Biochemist: The site is a mostly helical surface where leucines, methionines and a tyrosine lie among polar and charged side chains. How does a nanobody cover the greasy parts without burying polar groups unpaired? The target is a DUF6673 family protein from Ruminococcus gnavus, possibly just one domain of it.

Target sequence: DLENPELKERYGAELEKMKHVSEELPEGTALEQNKFLCGRVKQMFDAVFGKGTGDRVCGRGNDLLTCMAVYEQLITEQIRQDNQYNEIMGRLKMLSMENAPVEK

Starting nanobody: QVQLQESGGGLVQAGGSLRLSCAASGNTSPILAMGWYRQAPGKERELVASITISGRTEYADSVKGRFTISRDNAKNTVYLQMNSLKPEDTAVYYCAAGTDLLSVLNMGSEENYDYWGQGTQVTVSS

Here is the predicted structure of the unmutated complex.
């Protein structure tokens, strides 16, 4: 539940760290680059959801496509939950005004 | 130092189709997102379509249903199939590539793309 205030705060802090990952990228082979990027994705999951989460969702290896797919799923789910939260808050506000929004 | 080379632009009659290609080379890091932007004379550059390394896509409302973005990760190449072209689609089309984890977060923001092609002209005659 990414709308949990403590989780959302940790999520936001980790996103801030992601802004400059390309500047920290080591010189090296494609494999070394993949390891670094996968590591940062796993670190984000660990910091937000707890130790070991990154390996559980991404696998223990450095499969960039898998790590990026999972990272993108987290981002997409956060957006979806924000939209759902805003819709619920809008409905509660309308109910307090004696009118409920028409659902589509 | 990523270099992007666009191809496939040109002149086409309204209702026609074009397919743009953009190949990336020289990258020392994975390209996490690629996309197409366009700029008509006197207008700001705007997103047309983008696609991430995992295949997630985003389209401008004005091109949904007419344009399709696709990507060949092995070749670091992005394609834009443009169907049902309109005179309003006339612009210079720029390929963009992002190598940062932020590139996949906000695919519509130019600031998240590190590398840009020189552009290819698409002209749609009425």
């Amino acid at each position: 539940d990414l709308e949990n205030p403590e989780l959302k705060e940790r999520y936001g802090a980790e996103l801030e760290k992601m802004k400059h990952v390309s500047e920290e990228l080591p010189e090296g082979t494609a494999l070394e680059q993949n390891k670094f990027l996968c590591g940062r994705v796993k670190q984000m999951f660990d910091a937000v959801f707890g130790k070991g989460t990154g390996d559980r969702v991404c696998g223990r290896g450095n499969d960039l496509l898998t790590c990026m797919a999972v990272y993108e799923q987290l981002i997409t789910e956060q957006i979806r939950q924000d939209n759902q939260y805003n819709e619920i808050m809008g409905r509660l506000k309308m109910l307090s005004m004696e009118n409920a929004p028409v659902e589509k | 130092q990523v270099q992007l080379q666009e191809s496939g632009g040109g002149l086409v009659q309204a209702g026609g189709s074009l397919r743009l290609s953009c190949a990336a080379s020289g990258n020392t890091s994975p390209i996490l997102a690629m996309g197409w932007y366009r700029q008509a004379p006197g207008k700001e550059r705007e997103l047309v379509a983008s696609i991430t390394i995992s295949g997630r896509t985003e389209y401008a409302d004005s091109v949904k249903g007419r344009f399709t973005i696709s990507r060949d990760n092995a070749k670091n190449t992005v394609y834009l199939q443009m169907n049902s072209l309109k005179p309003e689609d006339t612009a210079v089309y720029y390929c963009a590539a992002g190598t940062d984890l932020l590139s996949v977060l906000n695919m519509g923001s130019e600031e998240n793309y590190d590398y840009w092609g020189q552009g290819t002209q698409v002209t749609v005659s009425s």

Structural biologist: None of these binders has been made or assayed, so structures and outcomes alike are predictions. Numbering runs sequentially along each chain, not by an antibody scheme. Replacements are always in the binder, their contact partners are the target's, and each trial is compared with the working design, the best so far.

Biochemist: The first trial makes T28P and L32Q in CDR1. T28 grazes Q33, and L32 rests on M68. What happens?

Structural biologist: It ranks far worse, with no reliable pose. Glutamine may be too polar beside methionine, though proline could also distort the loop.

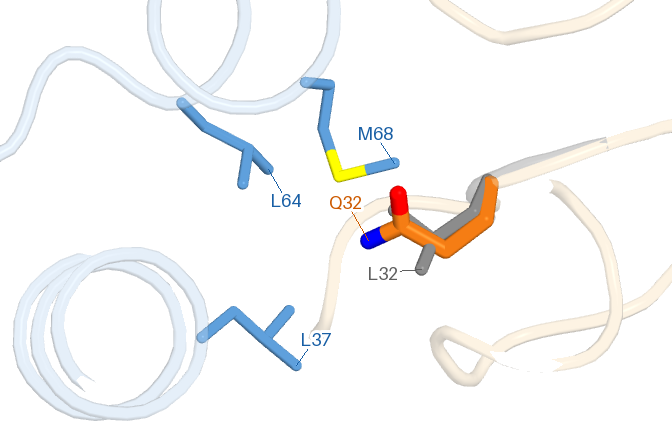
L32Q near target L37, L64 and M68, overlaid on the earlier pose, with the old side chain gray, the new orange and target residues blue. These views use one predicted model apiece and draw its polar contacts as dashes; the text counts only contacts that most of the models share.

Biochemist: What about T52G and R56I in CDR2? T52 hydrogen-bonds to E72, and R56 forms a salt bridge with it.

Structural biologist: The pair is far inferior by the score. No dependable complex emerges, plausibly because that carboxylate loses both partners together.

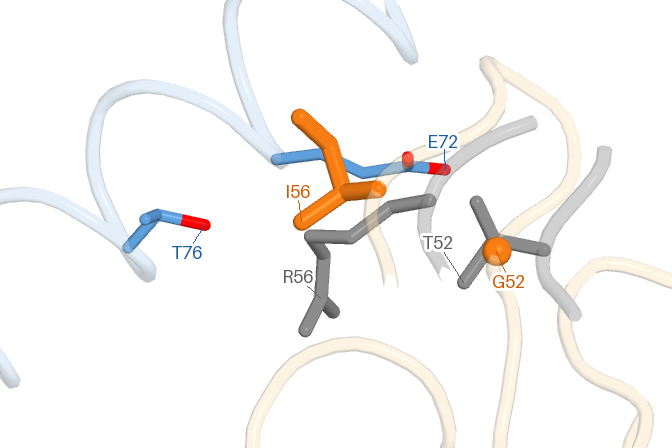
R56I and T52G with target E72 and T76.

Biochemist: Next come S29H, L32I and V104F. S29 brushes L25 and Q33, L32 meets M68, and V104 in CDR3 lies against M68, Y71 and E72.

Structural biologist: That ranks worse, and its placement is uncertain. A phenyl ring may crowd the space valine fills, but the effects aren't separable.

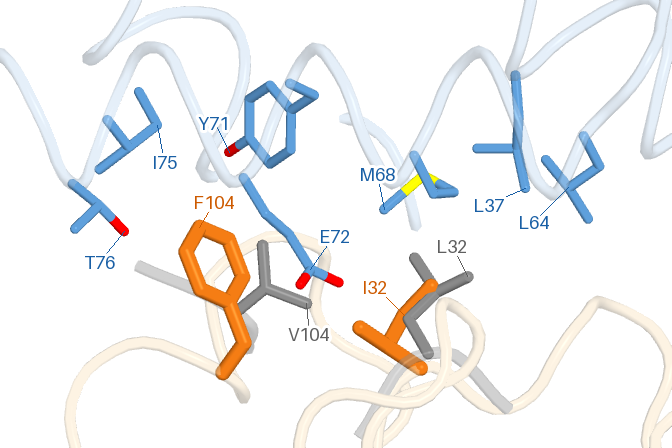
V104F and L32I near target M68, Y71 and E72.

Biochemist: And S29D with L101F? Serine's contact is marginal, while L101 nestles among M18, V21, V41, M68 and Y71, its backbone hydrogen-bonded to Y71.

Structural biologist: Worse than the working design, without a trustworthy pose. The hollow may suit leucine's shape better than a rigid ring, though the new charge could contribute.

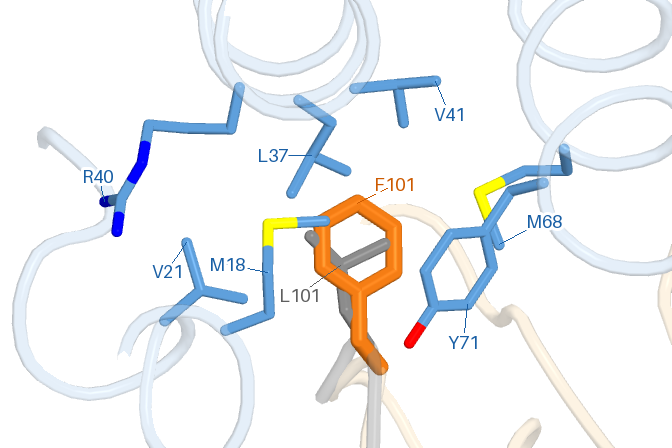
L101F among target M18, V21, V41, M68 and Y71.

Biochemist: Suppose L101I changes that same nestled leucine, while V104F changes the valine against M68, Y71 and E72.

Structural biologist: The variant ranks far worse and cannot be placed confidently. Both side chains stay hydrophobic, so I suspect shape: isoleucine branches nearer the backbone, and phenylalanine adds bulk.

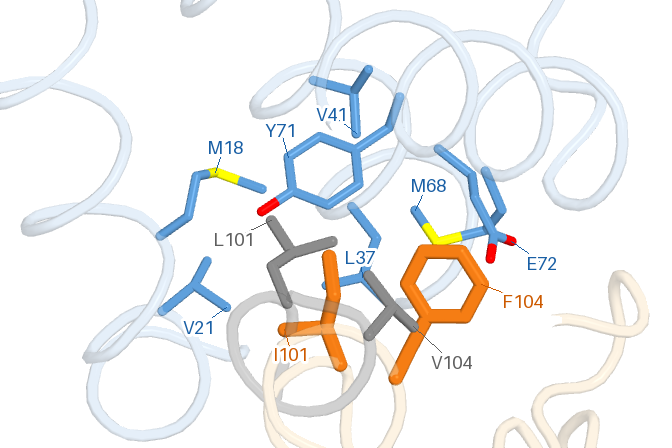
L101I and V104F near target M18, V21, M68 and Y71.

Biochemist: How about S29L, V104I and L105K? S29 skims L25 and Q33, V104 sits by Y71, and L105 covers L15 and I75.

Structural biologist: By the score it is inferior. Lysine might cover that nonpolar patch poorly, but without a credible pose I can't single it out.

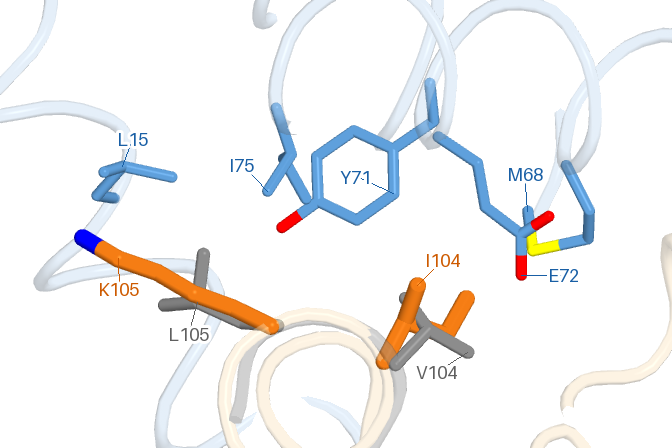
V104I and L105K near target L15, Y71 and I75.

Biochemist: Then L32M and L101Y, changing the leucine on M68 and the leucine in the hollow beside Y71?

Structural biologist: Far worse in rank, with no convincing complex. Tyrosine would bring bulk and a hydroxyl into greasy surroundings. Every replacement of L101 so far accompanies a loss, though never alone.

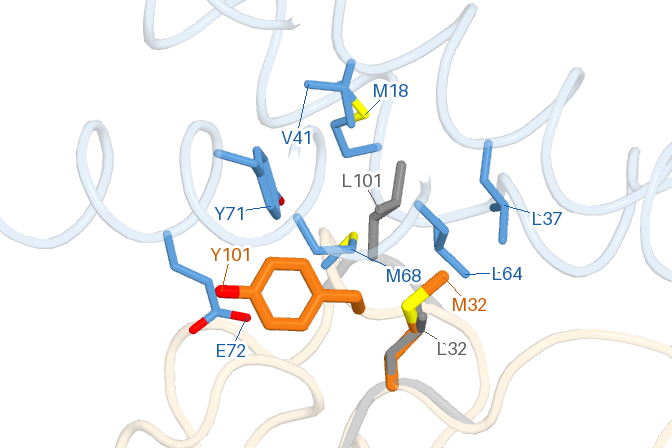
L101Y and L32M near target M18, M68 and Y71, overlaid on the earlier pose.

Biochemist: Now I53F, L105R and S109D. I53 contacts L65 and M68, L105 contacts L15 and I75, and S109 has no lasting partner.

Structural biologist: This ranks better and becomes the working design. F53 keeps isoleucine's partners and reaches L64, probably covering more nonpolar surface. R105 still lies on L15 and I75, presumably through its hydrocarbon stem, so a charged residue can fit here. D109 stays off the target. The binder's L102 also gains packing on L15 and a backbone-to-backbone hydrogen bond with M18. No single replacement can claim the credit.

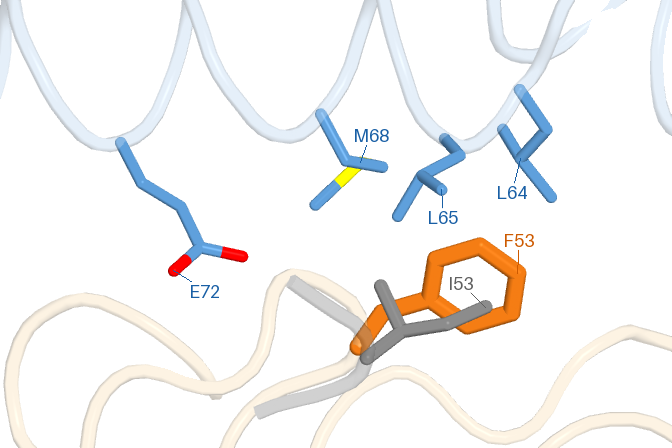
I53F with target L64, L65, M68 and E72.

Biochemist: In this design, T28 and S29 both hydrogen-bond to Q33 through their backbones, and T28 through its side chain too. What do T28H and S29A do?

Structural biologist: The ranking is essentially unchanged, so neither is kept. H28 merely grazes Q33, and A29 grazes L25 and Q33. Those hydrogen bonds apparently add little, perhaps because water can substitute.

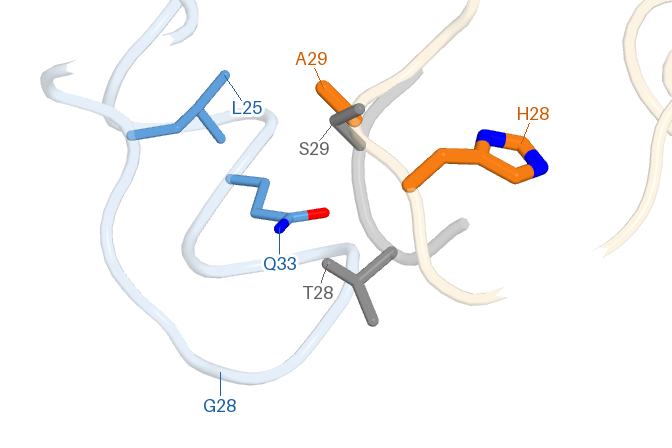
T28H and S29A near target L25, G28 and Q33.

Biochemist: Take F53W and R56H. F53 spans L64, L65 and M68, and R56 pairs with E72.

Structural biologist: Together they rank far worse, leaving the pose unresolved. Tryptophan may overfill the patch, while histidine is shorter than arginine and mostly uncharged.

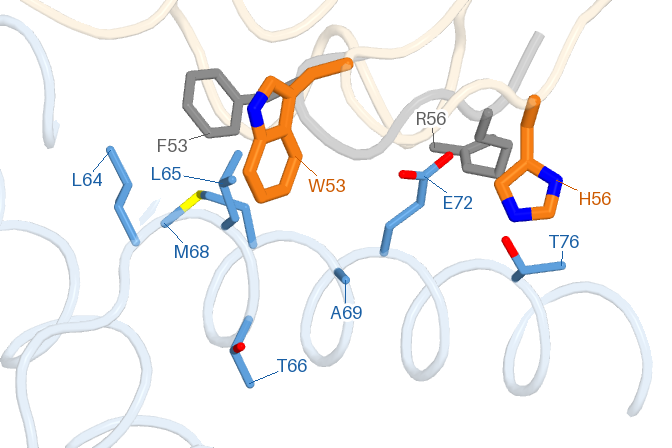
F53W and R56H near target L64, L65, M68 and E72.

Biochemist: What of T28V and S54L? T28 bonds to Q33, while S54 touches A69 and hydrogen-bonds to E72 through backbone and side chain.

Structural biologist: The result is far inferior, with no dependable pose. Since histidine is tolerated at binder position 28, I suspect S54L, which swaps a hydroxyl for hydrocarbon bulk beside a carboxylate.

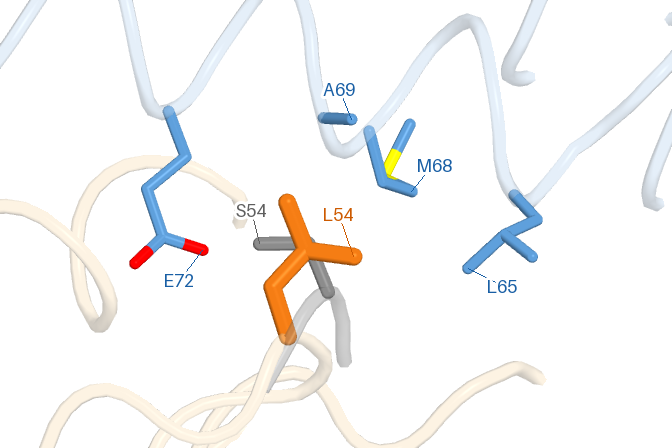
S54L with target L65, M68, A69 and E72.

Biochemist: Next are L32I, T52R and D100Q. L32 lies on M68, and T52 bonds to E72. D100 touches H20 and hydrogen-bonds to the V21 and S22 backbones and the S22 side chain.

Structural biologist: It ranks far worse, and no placement is reliable. Arginine complements glutamate in charge, but may be too long for threonine's spot. Glutamine could likewise disturb aspartate's short-range bonds.

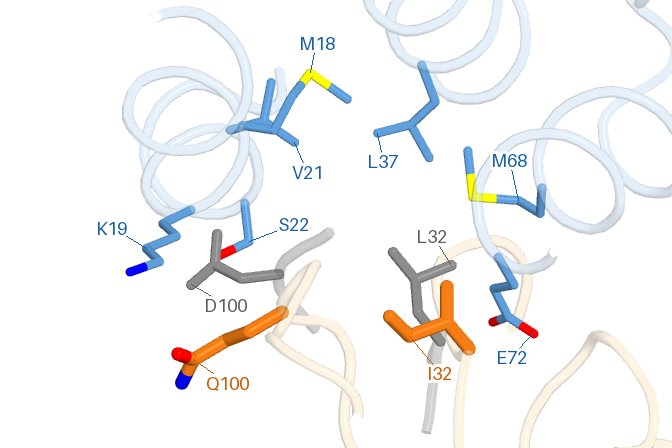
D100Q and L32I near target V21, S22 and M68.

Biochemist: And S29R with G98A? S29 has its backbone bond to Q33, and G98 makes no persistent contact.

Structural biologist: Superior by the score, so both enter the working design. R29 retains the Q33 bond, lies along L25 and hydrogen-bonds to the S22 backbone, while the binder's R56 gains a bond to T76. Arginine's reach seems useful here. A98 stays clear of the target, but might help by stiffening CDR3.

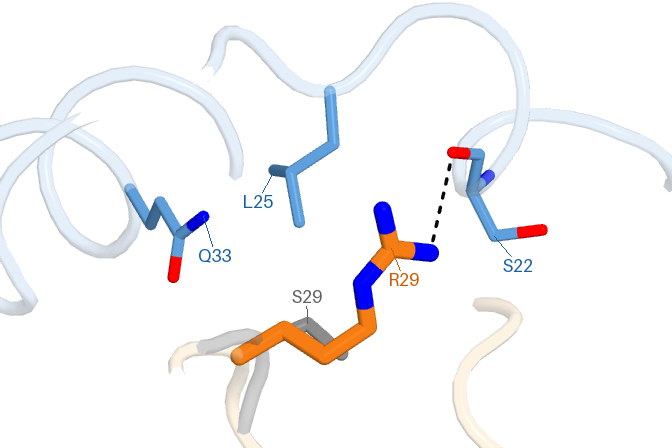
S29R with target S22, L25 and Q33.

Biochemist: Consider T28N and R56N. T28 now only brushes the target's G28 and Q33, while R56 packs and pairs with E72 and bonds to T76.

Structural biologist: They rank far worse, without a credible pose. Asparagine lacks arginine's length and charge, which seems likelier to matter than altering a glancing contact.

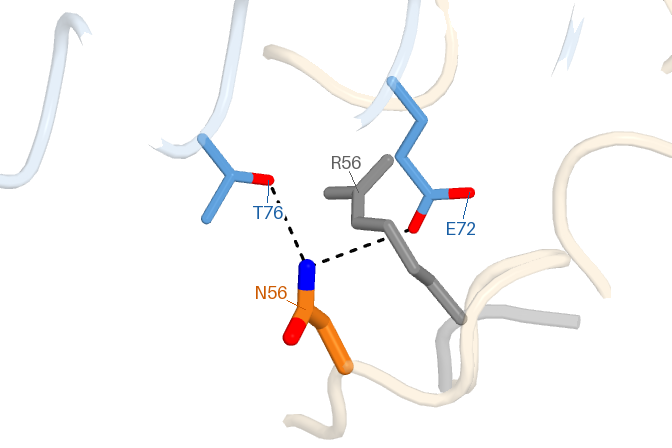
R56N with target E72 and T76.

Biochemist: What about T28S, L32F, T99K and S103A? T28 skims Q33 and the target's G28, L32 sits on M68, T99 grazes S22, and S103 has no steady partner.

Structural biologist: The set ranks better and is carried forward. F32 reaches L37 as well as M68, plausibly filling more of the nonpolar surface. K99 bonds to S22 through its backbone, S28 just brushes Q33, and A103 makes no lasting contact. The binder's F53 gains a backbone bond to E72, and its V104 meets I75.

Meanwhile D100 leaves H20, and R56 loses its salt bridge and its T76 bond. That bridge therefore seems dispensable here, and may not fully explain the earlier losses.

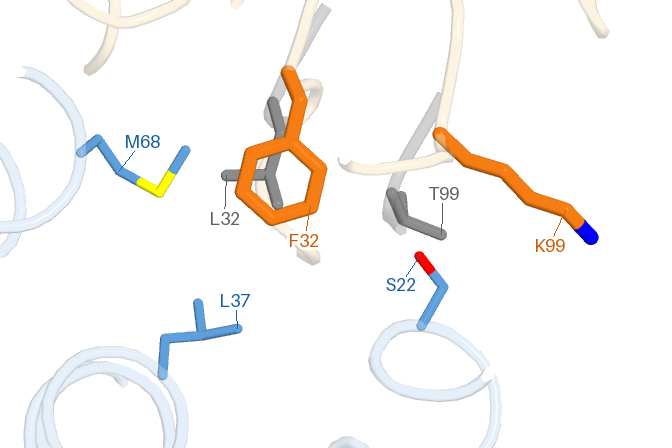
L32F and T99K with target S22, L37 and M68.

Biochemist: Then F32L and L102F? F32 covers L37 and M68, and L102 lies against L15 and K19.

Structural biologist: Far inferior to the working design. L32 ends up on E72, while F102 moves among M18, V21, L37, V41, M68 and Y71, taking over the backbone bond to Y71. The binder's L101 loses that bond and its V21 contact, and K99 loses its S22 bond. The ring seems to displace its neighbor from the hollow.

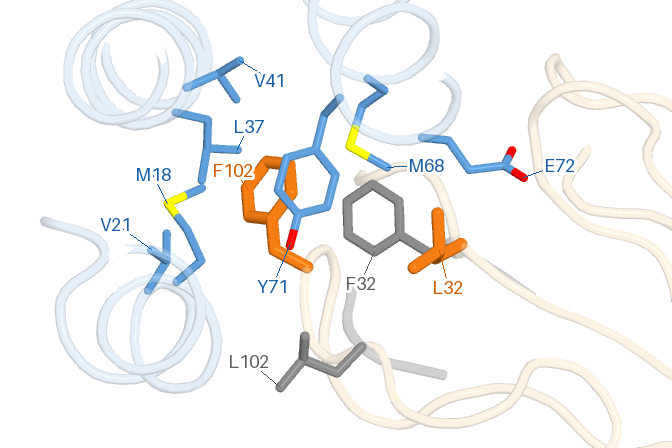
L102F and F32L near target V21, L37, M68 and Y71, with the old binder overlaid on the new pose.

Biochemist: Suppose K99I joins F32L and L102F. The same old contacts are involved, plus K99's backbone bond to S22.

Structural biologist: This too ranks far worse. F102 stays on L15 and K19, L32 touches M68 but not L37, and I99 packs on S22 without the bond. The binder's F53 loses its E72 bond, although D100 regains bonds to V21 and S22. Reduced coverage of L37 may contribute, but the contacts don't explain so large a drop.

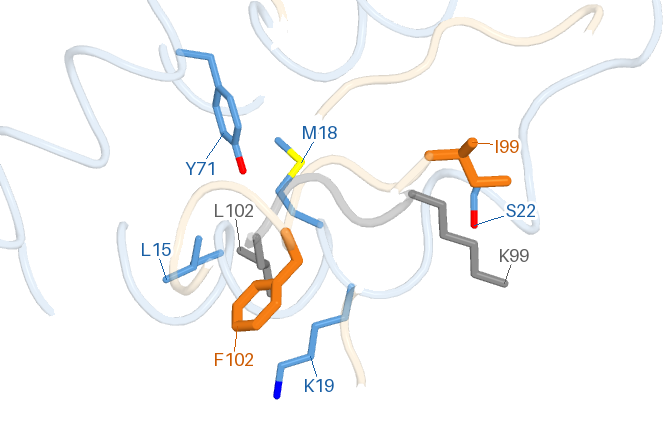
L102F and K99I near target L15, K19 and S22.

Biochemist: And S28I, K99I and L102F? S28 brushes Q33, K99 bonds to S22, and L102 touches L15 and K19.

Structural biologist: It ranks worse. I28 has no steady contact, I99 packs on S22, and F102 keeps leucine's partners. The binder's L101 gains M18 and its V104 gains Y71, so added contacts don't guarantee improvement. The milder loss hints that keeping F32 helps, though binder position 28 also differs.

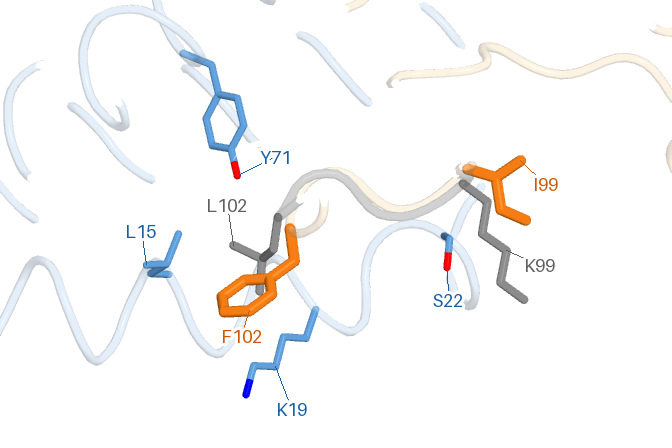
L102F and K99I with target L15, K19, S22 and Y71.

Biochemist: What happens with E58I and L102F? E58 in CDR2 has no regular partner, and L102 rests on L15 and K19.

Structural biologist: By the score it is far inferior, and the pose shifts. I58 remains off the target, while F102 enters the hollow among M18, V21, L37, V41 and Y71. In the binder, R29 loses S22 and L25, F32 trades L37 for E72, P30 gains L65, and R56 recovers its salt bridge. Every variant with L102F loses, whether or not the ring relocates, which suggests leucine suits that position better.

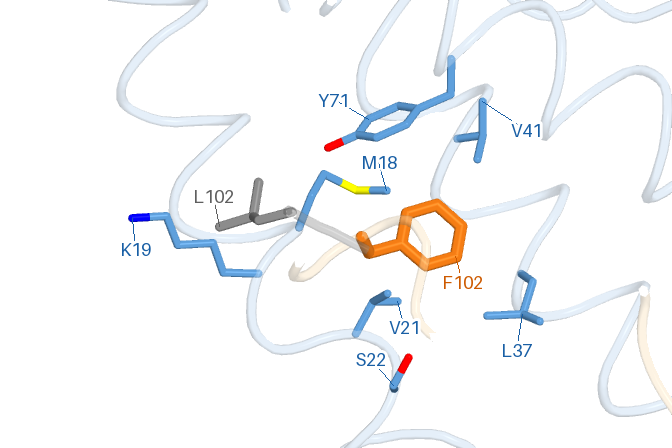
L102F near target M18, V21, L37, V41 and Y71.

Biochemist: Which design is best overall?

Structural biologist: The one carrying T28S, S29R, L32F, I53F, G98A, T99K, S103A, L105R and S109D. It ranks far better than the start, with a moderately confident predicted interface.

Final nanobody: QVQLQESGGGLVQAGGSLRLSCAASGNSRPIFAMGWYRQAPGKERELVASITFSGRTEYADSVKGRFTISRDNAKNTVYLQMNSLKPEDTAVYYCAAAKDLLAVRNMGDEENYDYWGQGTQVTVSS

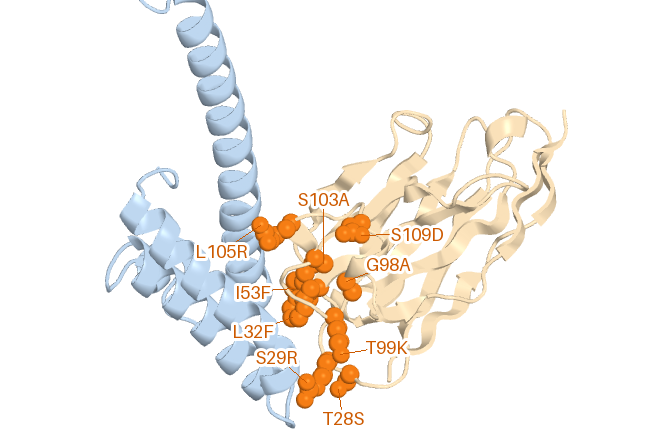
The whole final complex, with the target pale blue, the binder pale orange and side chains that differ from the start as orange spheres.

Biochemist: So what does this target want from a binder?

Structural biologist: The predictions favor nonpolar cover over the target's L37, L64, L65 and M68, supplied by the binder's P30, F32 and F53. They favor short hydroxyl side chains, T52 and S54, bonding to the target's E72, with R56 alongside. In CDR3, aliphatic residues fit: L101 against V21, M68 and Y71, L102 against L15 and K19, and V104 against E72 and I75. Long arginines suit the margins, with R29 reaching the S22 and L25 backbones and R105 lying across L15, I75 and I79.

They disfavor aromatic rings at binder positions 101, 102 and 104, and removing the polar groups around the target's E72. Since replacements always come in combinations, these preferences are inferences about predicted binding.